Side-chain edits to a minibinder against a PanM family protein

The target was a PanM family protein from Alloalcanivorax, or possibly one domain of it, with this sequence: MPITVEFHPSRPELAQTFAQVLRDDPDYAAELELTLQEGAANGGEIAAAHFNGRPVGVAVLHGDNLAWMVIHPATRGRGVGRDFLRGIEAKLGHGVTLPGKCRRG

The starting design was an 84-residue minibinder: DTFEFNFYANEDTVILYFRDEDGERFRFITALEDPEEAIEDFRAFILLLMEEGDLSEEEKAFLLRIEEEFERFLRRARRRRRAQ

Predicted complex (target, then binder):
Amino acid sequence: MPITVEFHPSRPELAQTFAQVLRDDPDYAAELELTLQEGAANGGEIAAAHFNGRPVGVAVLHGDNLAWMVIHPATRGRGVGRDFLRGIEAKLGHGVTLPGKCRRG
Amino acid sequence: DTFEFNFYANEDTVILYFRDEDGERFRFITALEDPEEAIEDFRAFILLLMEEGDLSEEEKAFLLRIEEEFERFLRRARRRRRAQ
């Protein structure tokens, strides 16, 4: 499943943009809203994965640490999580530190 | 009320163009490597569009009806690439 990876500036509409990606993960939906309130300088950076222009993944990074990543339920088991991580590291130009637990697809 | 579709493939990519009387509704792009994976990608795309309210019931029915034609196209395009 070919995806594109982008980092997004903090914008209020991002909570709605990823609502379907996070539909099974209300704790991560709440974490995203807190990140958006705090802004990029203090709340972390937001990365997104898209498939044919549709959001299929969202992640929050704090510096070099991947805080969490969630893959859209309809696209899990299709390599999206692996390709999303690769895309994040390619954009950054270096690897990231993974948490002990991630939500994967 | 009239839908049209076209399939296109190159070396590693397949594209489905979907149009109505107002023009292009969307294009669907995926990898050609495995026809079964490409069909599953197409099904996932339909689900994403339905979630967003971006498909009518008529559009959904049409896309499901052409799925077999798309699968045959994918298998034929894969065979041509392998023969080269």
């Amino acid at each position: 499943m070919p995806i594109t990876v982008e980092f997004h500036p903090s914008r209020p509409e991002l909570a709605q943009t990823f609502a379907q990606v996070l539909r099974d993960d209300p704790d991560y939906a709440a974490e995203l809203e807190l990140t958006l309130q705090e802004g990029a300088a203090n709340g972390g950076e937001i990365a997104a994965a898209h498939f044919n222009g549709r959001p299929v993944g969202v992640a929050v990074l704090h510096g070099d640490n991947l805080a969490w990543m969630v893959i859209h339920p309809a696209t899990r088991g299709r390599g999206v999580g692996r390709d999303f991580l690769r895309g994040i590291e390619a954009k950054l130009g270096h690897g990231v530190t993974l948490p002990g637990k991630c939500r994967r697809g | 009320d009239t839908f049209e579709f076209n399939f296109y493939a190159n070396e590693d990519t397949v594209i489905l163009y979907f149009r109505d009387e107002d023009g292009e509704r969307f294009r669907f792009i995926t990898a050609l490597e495995d026809p079964e994976e490409a069909i599953e990608d197409f099904r996932a795309f339909i689900l994403l569009l339905m979630e967003e309210g971006d498909l009518s019931e008529e559009e959904k029915a049409f896309l499901l009806r052409i799925e077999e034609e798309f699968e045959r196209f994918l298998r034929r395009a894969r065979r041509r690439r392998r023969a080269q």

All structures, and the effects of each sequence change, were inferred from computer predictions rather than measured.

The first round made the edit A31Y in the binder's third strand, and the model judged the result more likely to bind. The alanine had only grazed the target's P2, whereas the tyrosine packed against both M1 and P2. Its broad ring probably supplied a surface for the methionine and proline that a methyl group could not. This variant became the baseline, the best design so far and the one on which further edits were made.

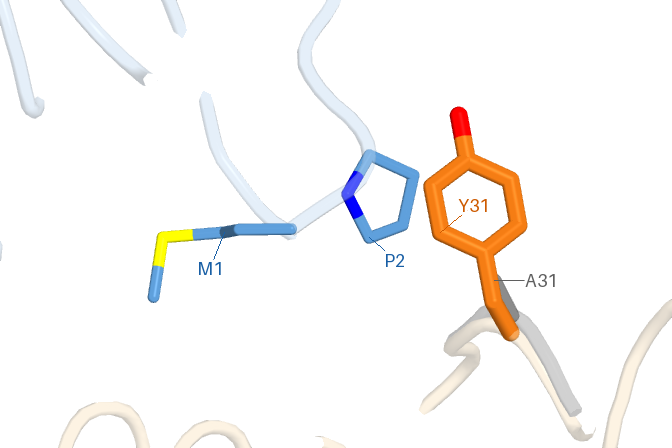
A31Y beside target residues M1 and P2, with the old side chain in gray, the new one in orange and the target's residues in blue. Only one of the repeated predictions is pictured each time, with dashes for its possible hydrogen bonds; some don't hold up in repeat predictions, and the text doesn't count them.

In round 2, F45Y in the binder's first helix left predicted binding about the same. The phenylalanine had rested on the target's N52 and R54, and the tyrosine kept these contacts while also reaching F51. The site seemed to have room for a hydroxyl group without rewarding it, and the baseline kept F45.

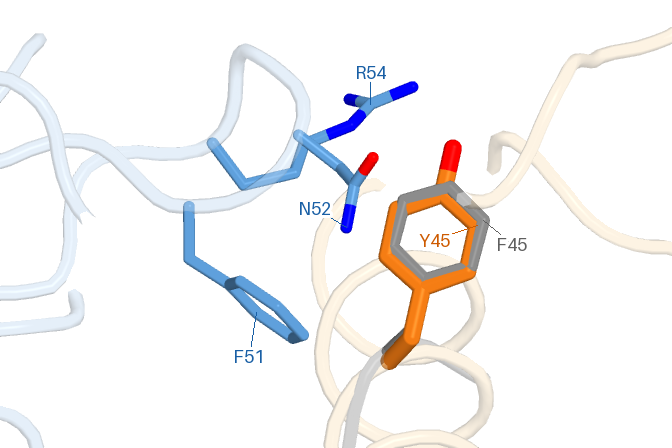
F45Y with target residues F51, N52 and R54.

Round 3 returned to the third strand with Y31V, which was predicted to diminish binding. Where the tyrosine had covered the target's M1 and P2, the valine made no lasting contact. The binder's L47 settled against the target's A74, but this did not make up the difference. Valine is hydrophobic and well suited to strands, so the missing property was probably reach. Y31 stayed.

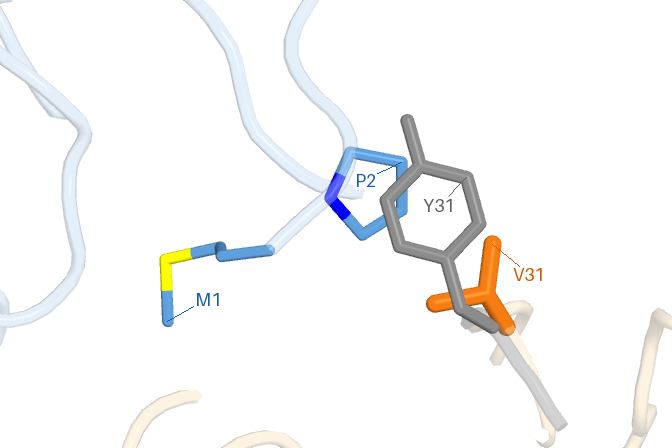
Y31V with target residues M1 and P2.

T13N+I29V, in the binder's second and third strands, made no appreciable difference to predicted binding in round 4. Neither threonine nor asparagine at position 13 had a steady contact with the target. Position 29 formed a hydrogen bond to the target's N52 through the backbone, and valine preserved it, as might be expected of a bond that does not use the binder's side chain. Neither edit was kept.

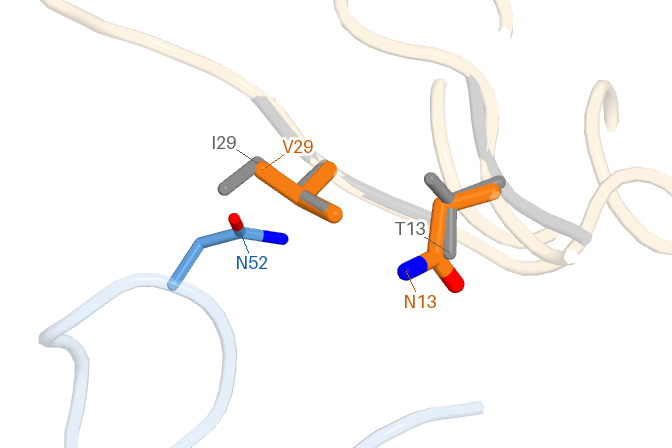
T13N+I29V with target residue N52.

Round 5 placed L47F in the first helix, giving a design that was less likely to bind, by the model. The leucine had just brushed the target's A74, and the phenylalanine packed against it. Other binder residues gained contacts too: A44 with the target's R78, F45 with F51, and L48 with T75. However, the binder's E37 lost its salt bridge and backbone hydrogen bond to R78, and D41 came away from F51. The larger ring may have shifted the helix, buying new packing at the expense of more valuable interactions. The baseline kept L47.

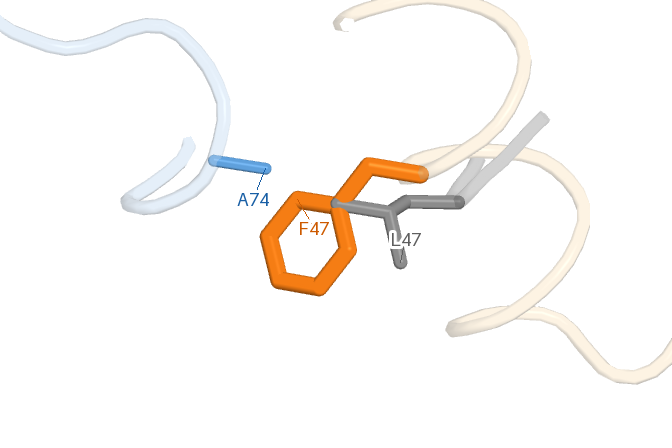
L47F with target residue A74.

With E52F, near the end of the same helix, round 6 was predicted to diminish binding greatly. In the baseline the glutamate only skirted the target's R54, although the two had formed a salt bridge in the starting design. The phenylalanine packed against the target's Q20, R54 and P55, so contacts alone did not account for the decline. Removing a negative charge near the arginine, or forcing a ring into a largely polar spot, may have been responsible. E52 was retained.

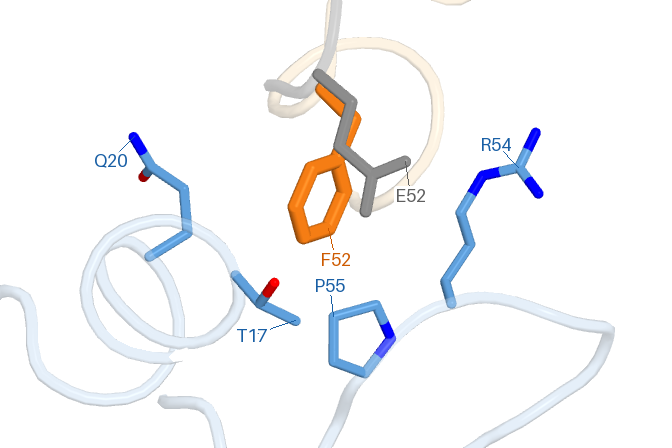
E52F with target residues T17, Q20, R54 and P55.

Round 7 combined two edits in the first helix, E40Q+L48F, and the design became far less likely to bind, by the model. The binder's E40 had lain against the target's R78, and L48 had fitted among R54, V56 and H72. The variant could not be placed reliably on the target, so its contacts were unknown. This round could not separate the loss of a charge from the addition of bulk, and both edits were dropped.

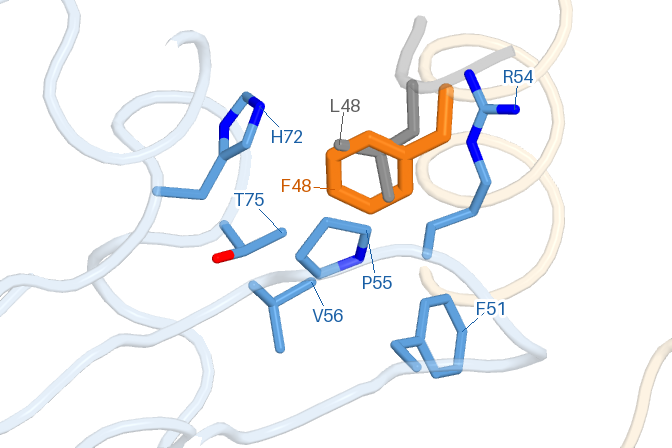
L48F with target residues F51, R54, P55, V56, H72 and T75.

In round 8, the charge reversal E51K in the first helix was predicted to diminish binding. The glutamate had packed against the target's Q20, formed a salt bridge with R23 and made a hydrogen bond to H72. The lysine managed only a backbone hydrogen bond to R23. Packing also shifted along the helix: the binder's F45, L47 and L48 gained contact with the target's F51, A74 and T75 respectively, while D41 lost F51 and L48 lost R54. A positive side chain was probably a poor replacement for an acid paired with arginine, and E51 remained.

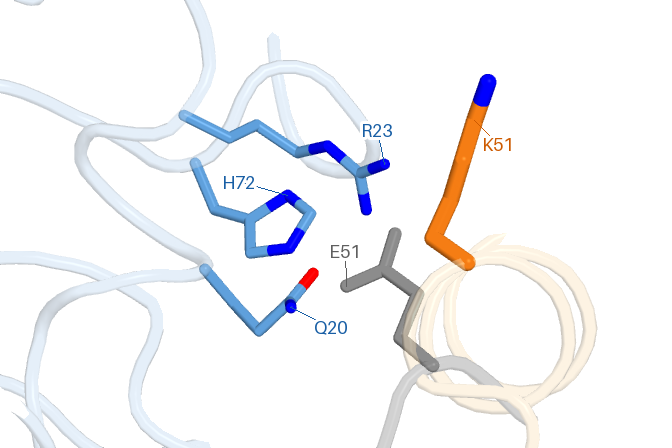
E51K with target residues Q20, R23 and H72.

F28M+A44G, in the third strand and first helix, made the design much less likely to bind in the model's assessment of round 9. The binder's F28 had packed against the target's F51 and N52, while A44 lay at the fringe of M1, A74 and T75. No dependable arrangement of the complex emerged for the variant. Methionine lacks the flat aromatic face that suits a neighbor such as F51, and glycine tends to destabilize helices, so either edit could have done harm. The baseline was unchanged.

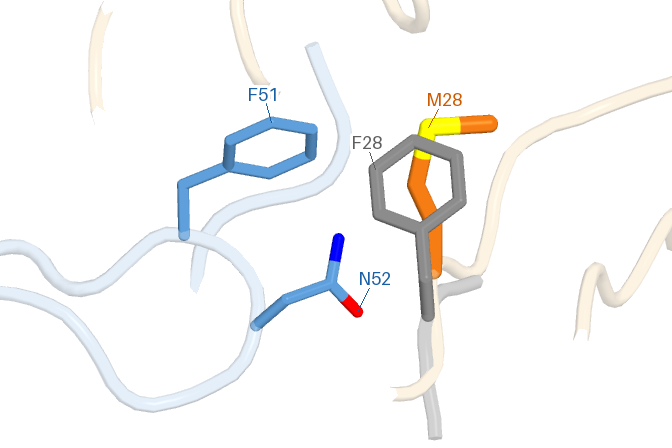
F28M with target residues F51 and N52.

Round 10 tested L48F alone in the first helix, and it was predicted to diminish binding severely. The leucine's fit against the target's R54, V56 and H72 again gave way to a complex too uncertain to interpret. This edit was therefore enough to produce a decline like that of round 7, leaving the effect of E40Q unknown. The site probably could not accommodate a larger, rigid ring, and L48 was kept.

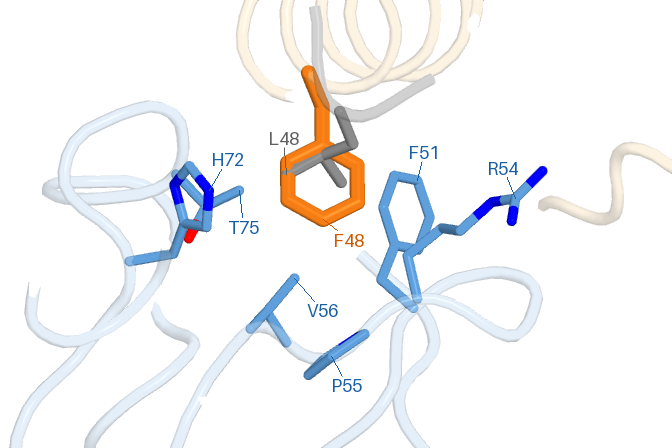
L48F with target residues F51, R54, P55, V56, H72 and T75.

Round 11 paired edits in the second strand and first helix, R19Q+A44I, which together were predicted to boost binding. Position 19 had no steady target contact before or after. At position 44, the alanine's glancing contacts with the target's M1, A74 and T75 were replaced by isoleucine packing against M1 and R78, although the binder's L48 lost touch with V56. The isoleucine plausibly filled space beside the methionine and the hydrocarbon part of the arginine, but neither edit was tested alone. Both entered the baseline.

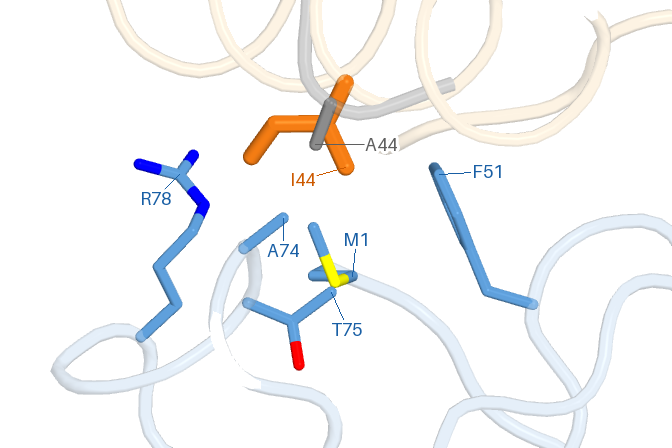
A44I with target residues M1, F51, A74, T75 and R78.

Round 12 introduced D41N in the first helix and yielded a design far less likely to bind, by the model. The aspartate had packed against the target's M1 and F51 and formed a salt bridge with R78. The asparagine kept only the contact with M1. Farther away, the salt bridge to the target's R54 passed from the binder's D54, in the loop after the helix, to E52. Because aspartate and asparagine are nearly the same size, the result pointed to the negative charge as the important feature. D41 stayed.

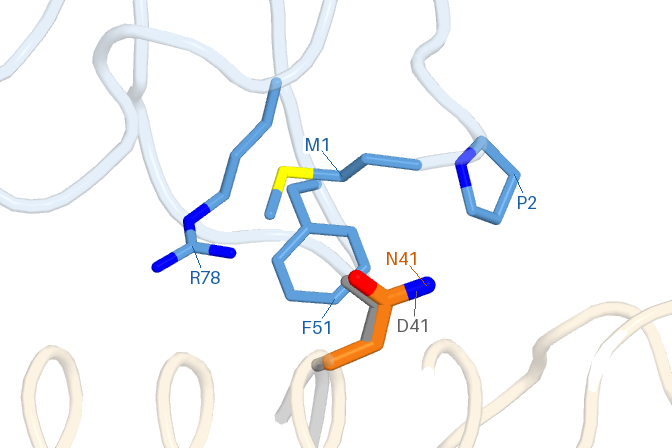
D41N with target residues M1, P2, F51 and R78.

In round 13, the third-strand edits I29V+Y31P were predicted to diminish binding sharply. The valine again preserved the backbone hydrogen bond to the target's N52, but the proline touched P2 without the tyrosine's contact with M1. The binder's E40 also came off the target's R78, and E52 replaced D54 as the salt-bridge partner of R54. Since I29V had been tolerated in round 4, suspicion fell on the proline. Neither edit was carried forward.

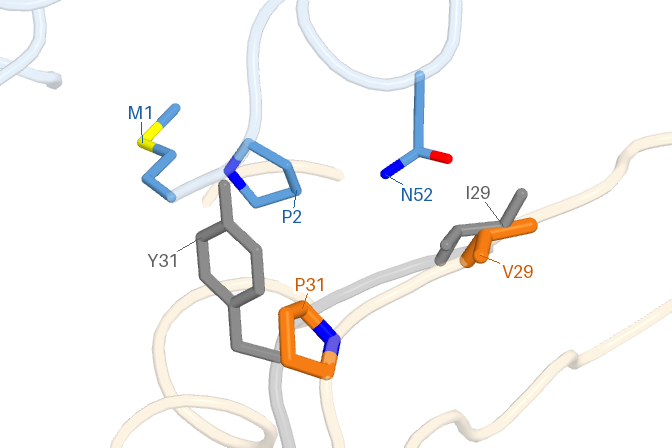
I29V+Y31P with target residues M1, P2 and N52.

E4R, in the binder's first strand, was predicted to boost binding in round 14. Neither the glutamate nor the arginine made steady contact with the target, so the interface offered no direct explanation. An effect on the binder's own fold or overall charge was possible but unproven. R4 joined the baseline.

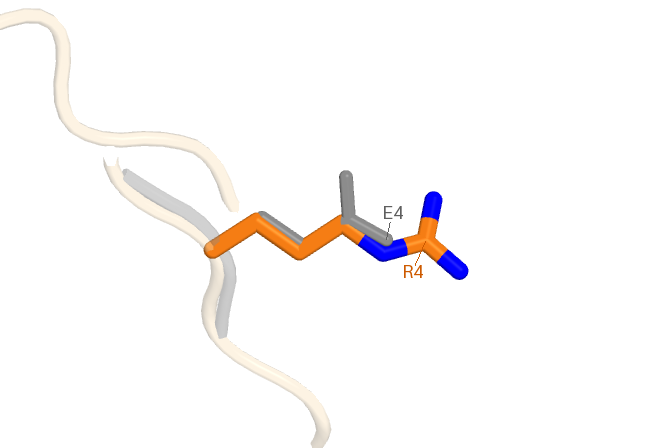
E4R, with no target residue close enough to be drawn.

Round 15 altered the third strand with F28M+Y31E, and the model rated the product much less likely to bind. The methionine only grazed the target's F51 and N52, where the phenylalanine had packed, and the glutamate did not hold on to M1 or P2. Elsewhere, the binder's I44 gained contact with the target's F51 and T75, F45 lost R54, and E52 took over the salt bridge to R54 from D54. Losing both aromatic surfaces probably weakened the strand's fit, though the blame could not be divided between them. The baseline kept both rings.

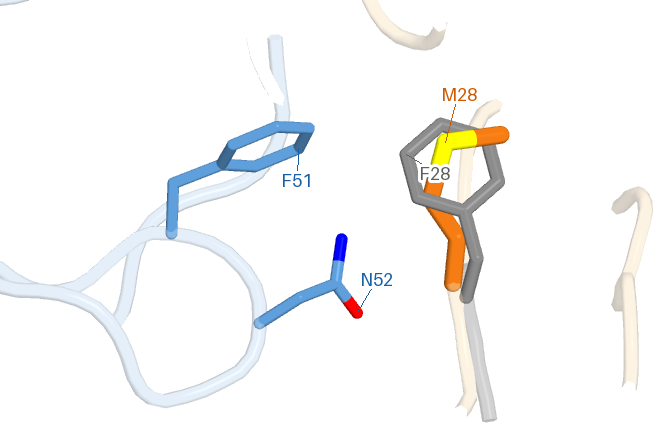
F28M with target residues F51 and N52.

Tested on its own in round 16, the third-strand edit Y31P was predicted to diminish binding greatly. The proline again kept contact with the target's P2 and lost M1. The target's R78 lost its backbone hydrogen bond with the binder's E37 and its packing with E40, while R54 once more exchanged D54 for E52. Proline lacks an amide hydrogen and constrains the backbone, so it may have distorted the strand as well as removing the aromatic surface. It could account for round 13 without I29V, and Y31 was retained.

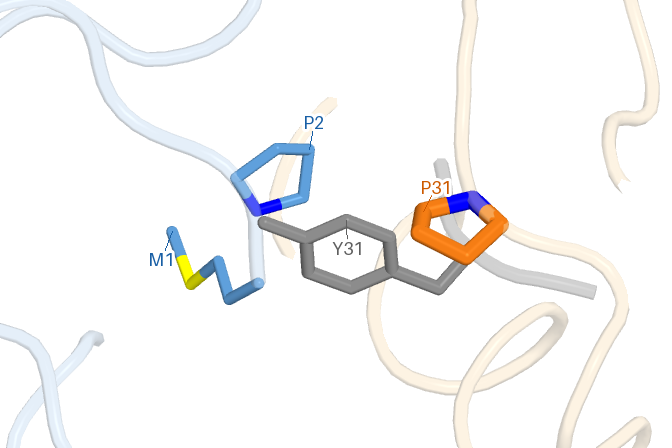
Y31P with target residues M1 and P2.

Round 17 made the first helix more polar with F45H+L47S, and the design was about as likely to bind as the baseline, by the model. The phenylalanine's packing against the target's N52 and R54 was reduced to light histidine contacts with F51, N52 and R54. The serine gave up the leucine's marginal contact with the target's A74. Close packing at these two positions thus seemed dispensable, but with no predicted gain the edits were not kept.

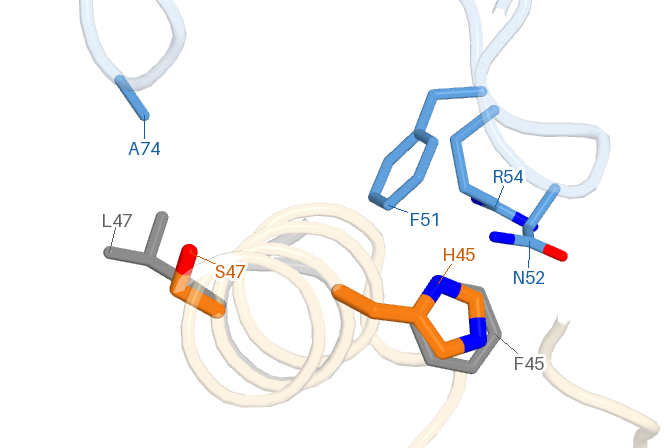
F45H+L47S with target residues F51, N52, R54 and A74.

In round 18, two lysines in the first helix, L48K+E51K, were predicted to diminish binding drastically. The binder's L48 had packed against the target's R54 and H72, and E51 had engaged Q20, R23 and H72. The model found no convincing placement for the variant. E51K had already been unfavorable alone, and another positive charge near the target's arginines probably added to the mismatch, though L48K was not tested separately. Both edits were discarded.

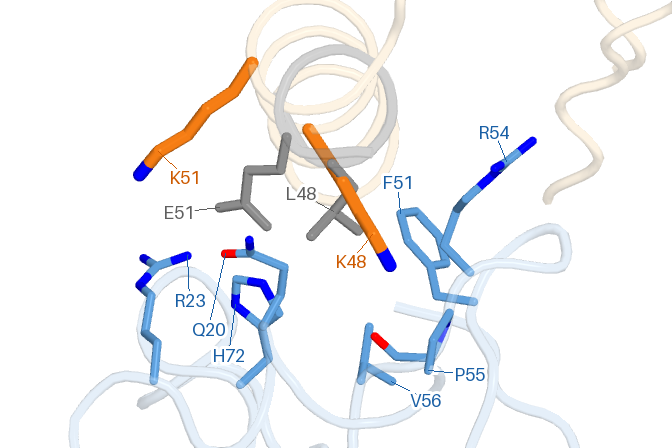
L48K+E51K laid onto the earlier design's pose, with target residues Q20, R23, F51, R54, P55, V56 and H72.

The best design overall was the baseline established in round 14, which carried E4R+R19Q+A31Y+A44I. By the model, it was far more likely to bind than the starting design, and its interface was predicted with confidence. Its sequence was: DTFRFNFYANEDTVILYFQDEDGERFRFITYLEDPEEAIEDFRIFILLLMEEGDLSEEEKAFLLRIEEEFERFLRRARRRRRAQ

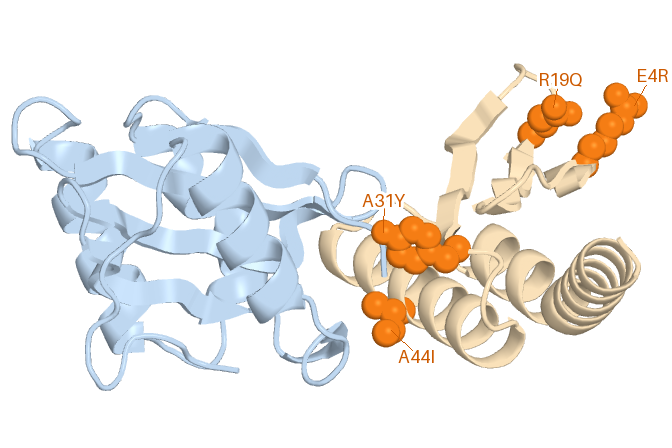
The whole final complex, with the target in pale blue, the binder in pale orange and the side chains that differ from the start as orange spheres.

Taken together, the predictions favored well-fitted nonpolar side chains alongside acids facing the target's arginines. On the binder's third strand, tyrosine at position 31 covered the target's M1 and P2 and outperformed alanine, valine and proline. F28 against the target's F51 and N52 appeared worth preserving, although it was only ever changed together with another residue. Position 29 contributed a backbone hydrogen bond and accepted isoleucine or valine. On the first helix, the predictions favored leucine at position 48, against the target's R54 and H72, and isoleucine at position 44, against M1 and R78, the latter supported only in combination with R19Q. Position 45 tolerated phenylalanine, tyrosine or, alongside L47S, histidine.

Among the binder's charged residues, the clearest preferences were for aspartate at position 41, paired with the target's R78, and glutamate at position 51, paired with R23. The binder's E37 and D54 made further salt bridges to the target's R78 and R54 but were never edited, and arginine at position 4 was favored for reasons the contacts did not reveal. The changes to avoid, according to the predictions, were neutralizing D41, reversing the charge of E51, shortening Y31 or replacing it with proline, and putting phenylalanine at position 47, 48 or 52, even where it added contacts.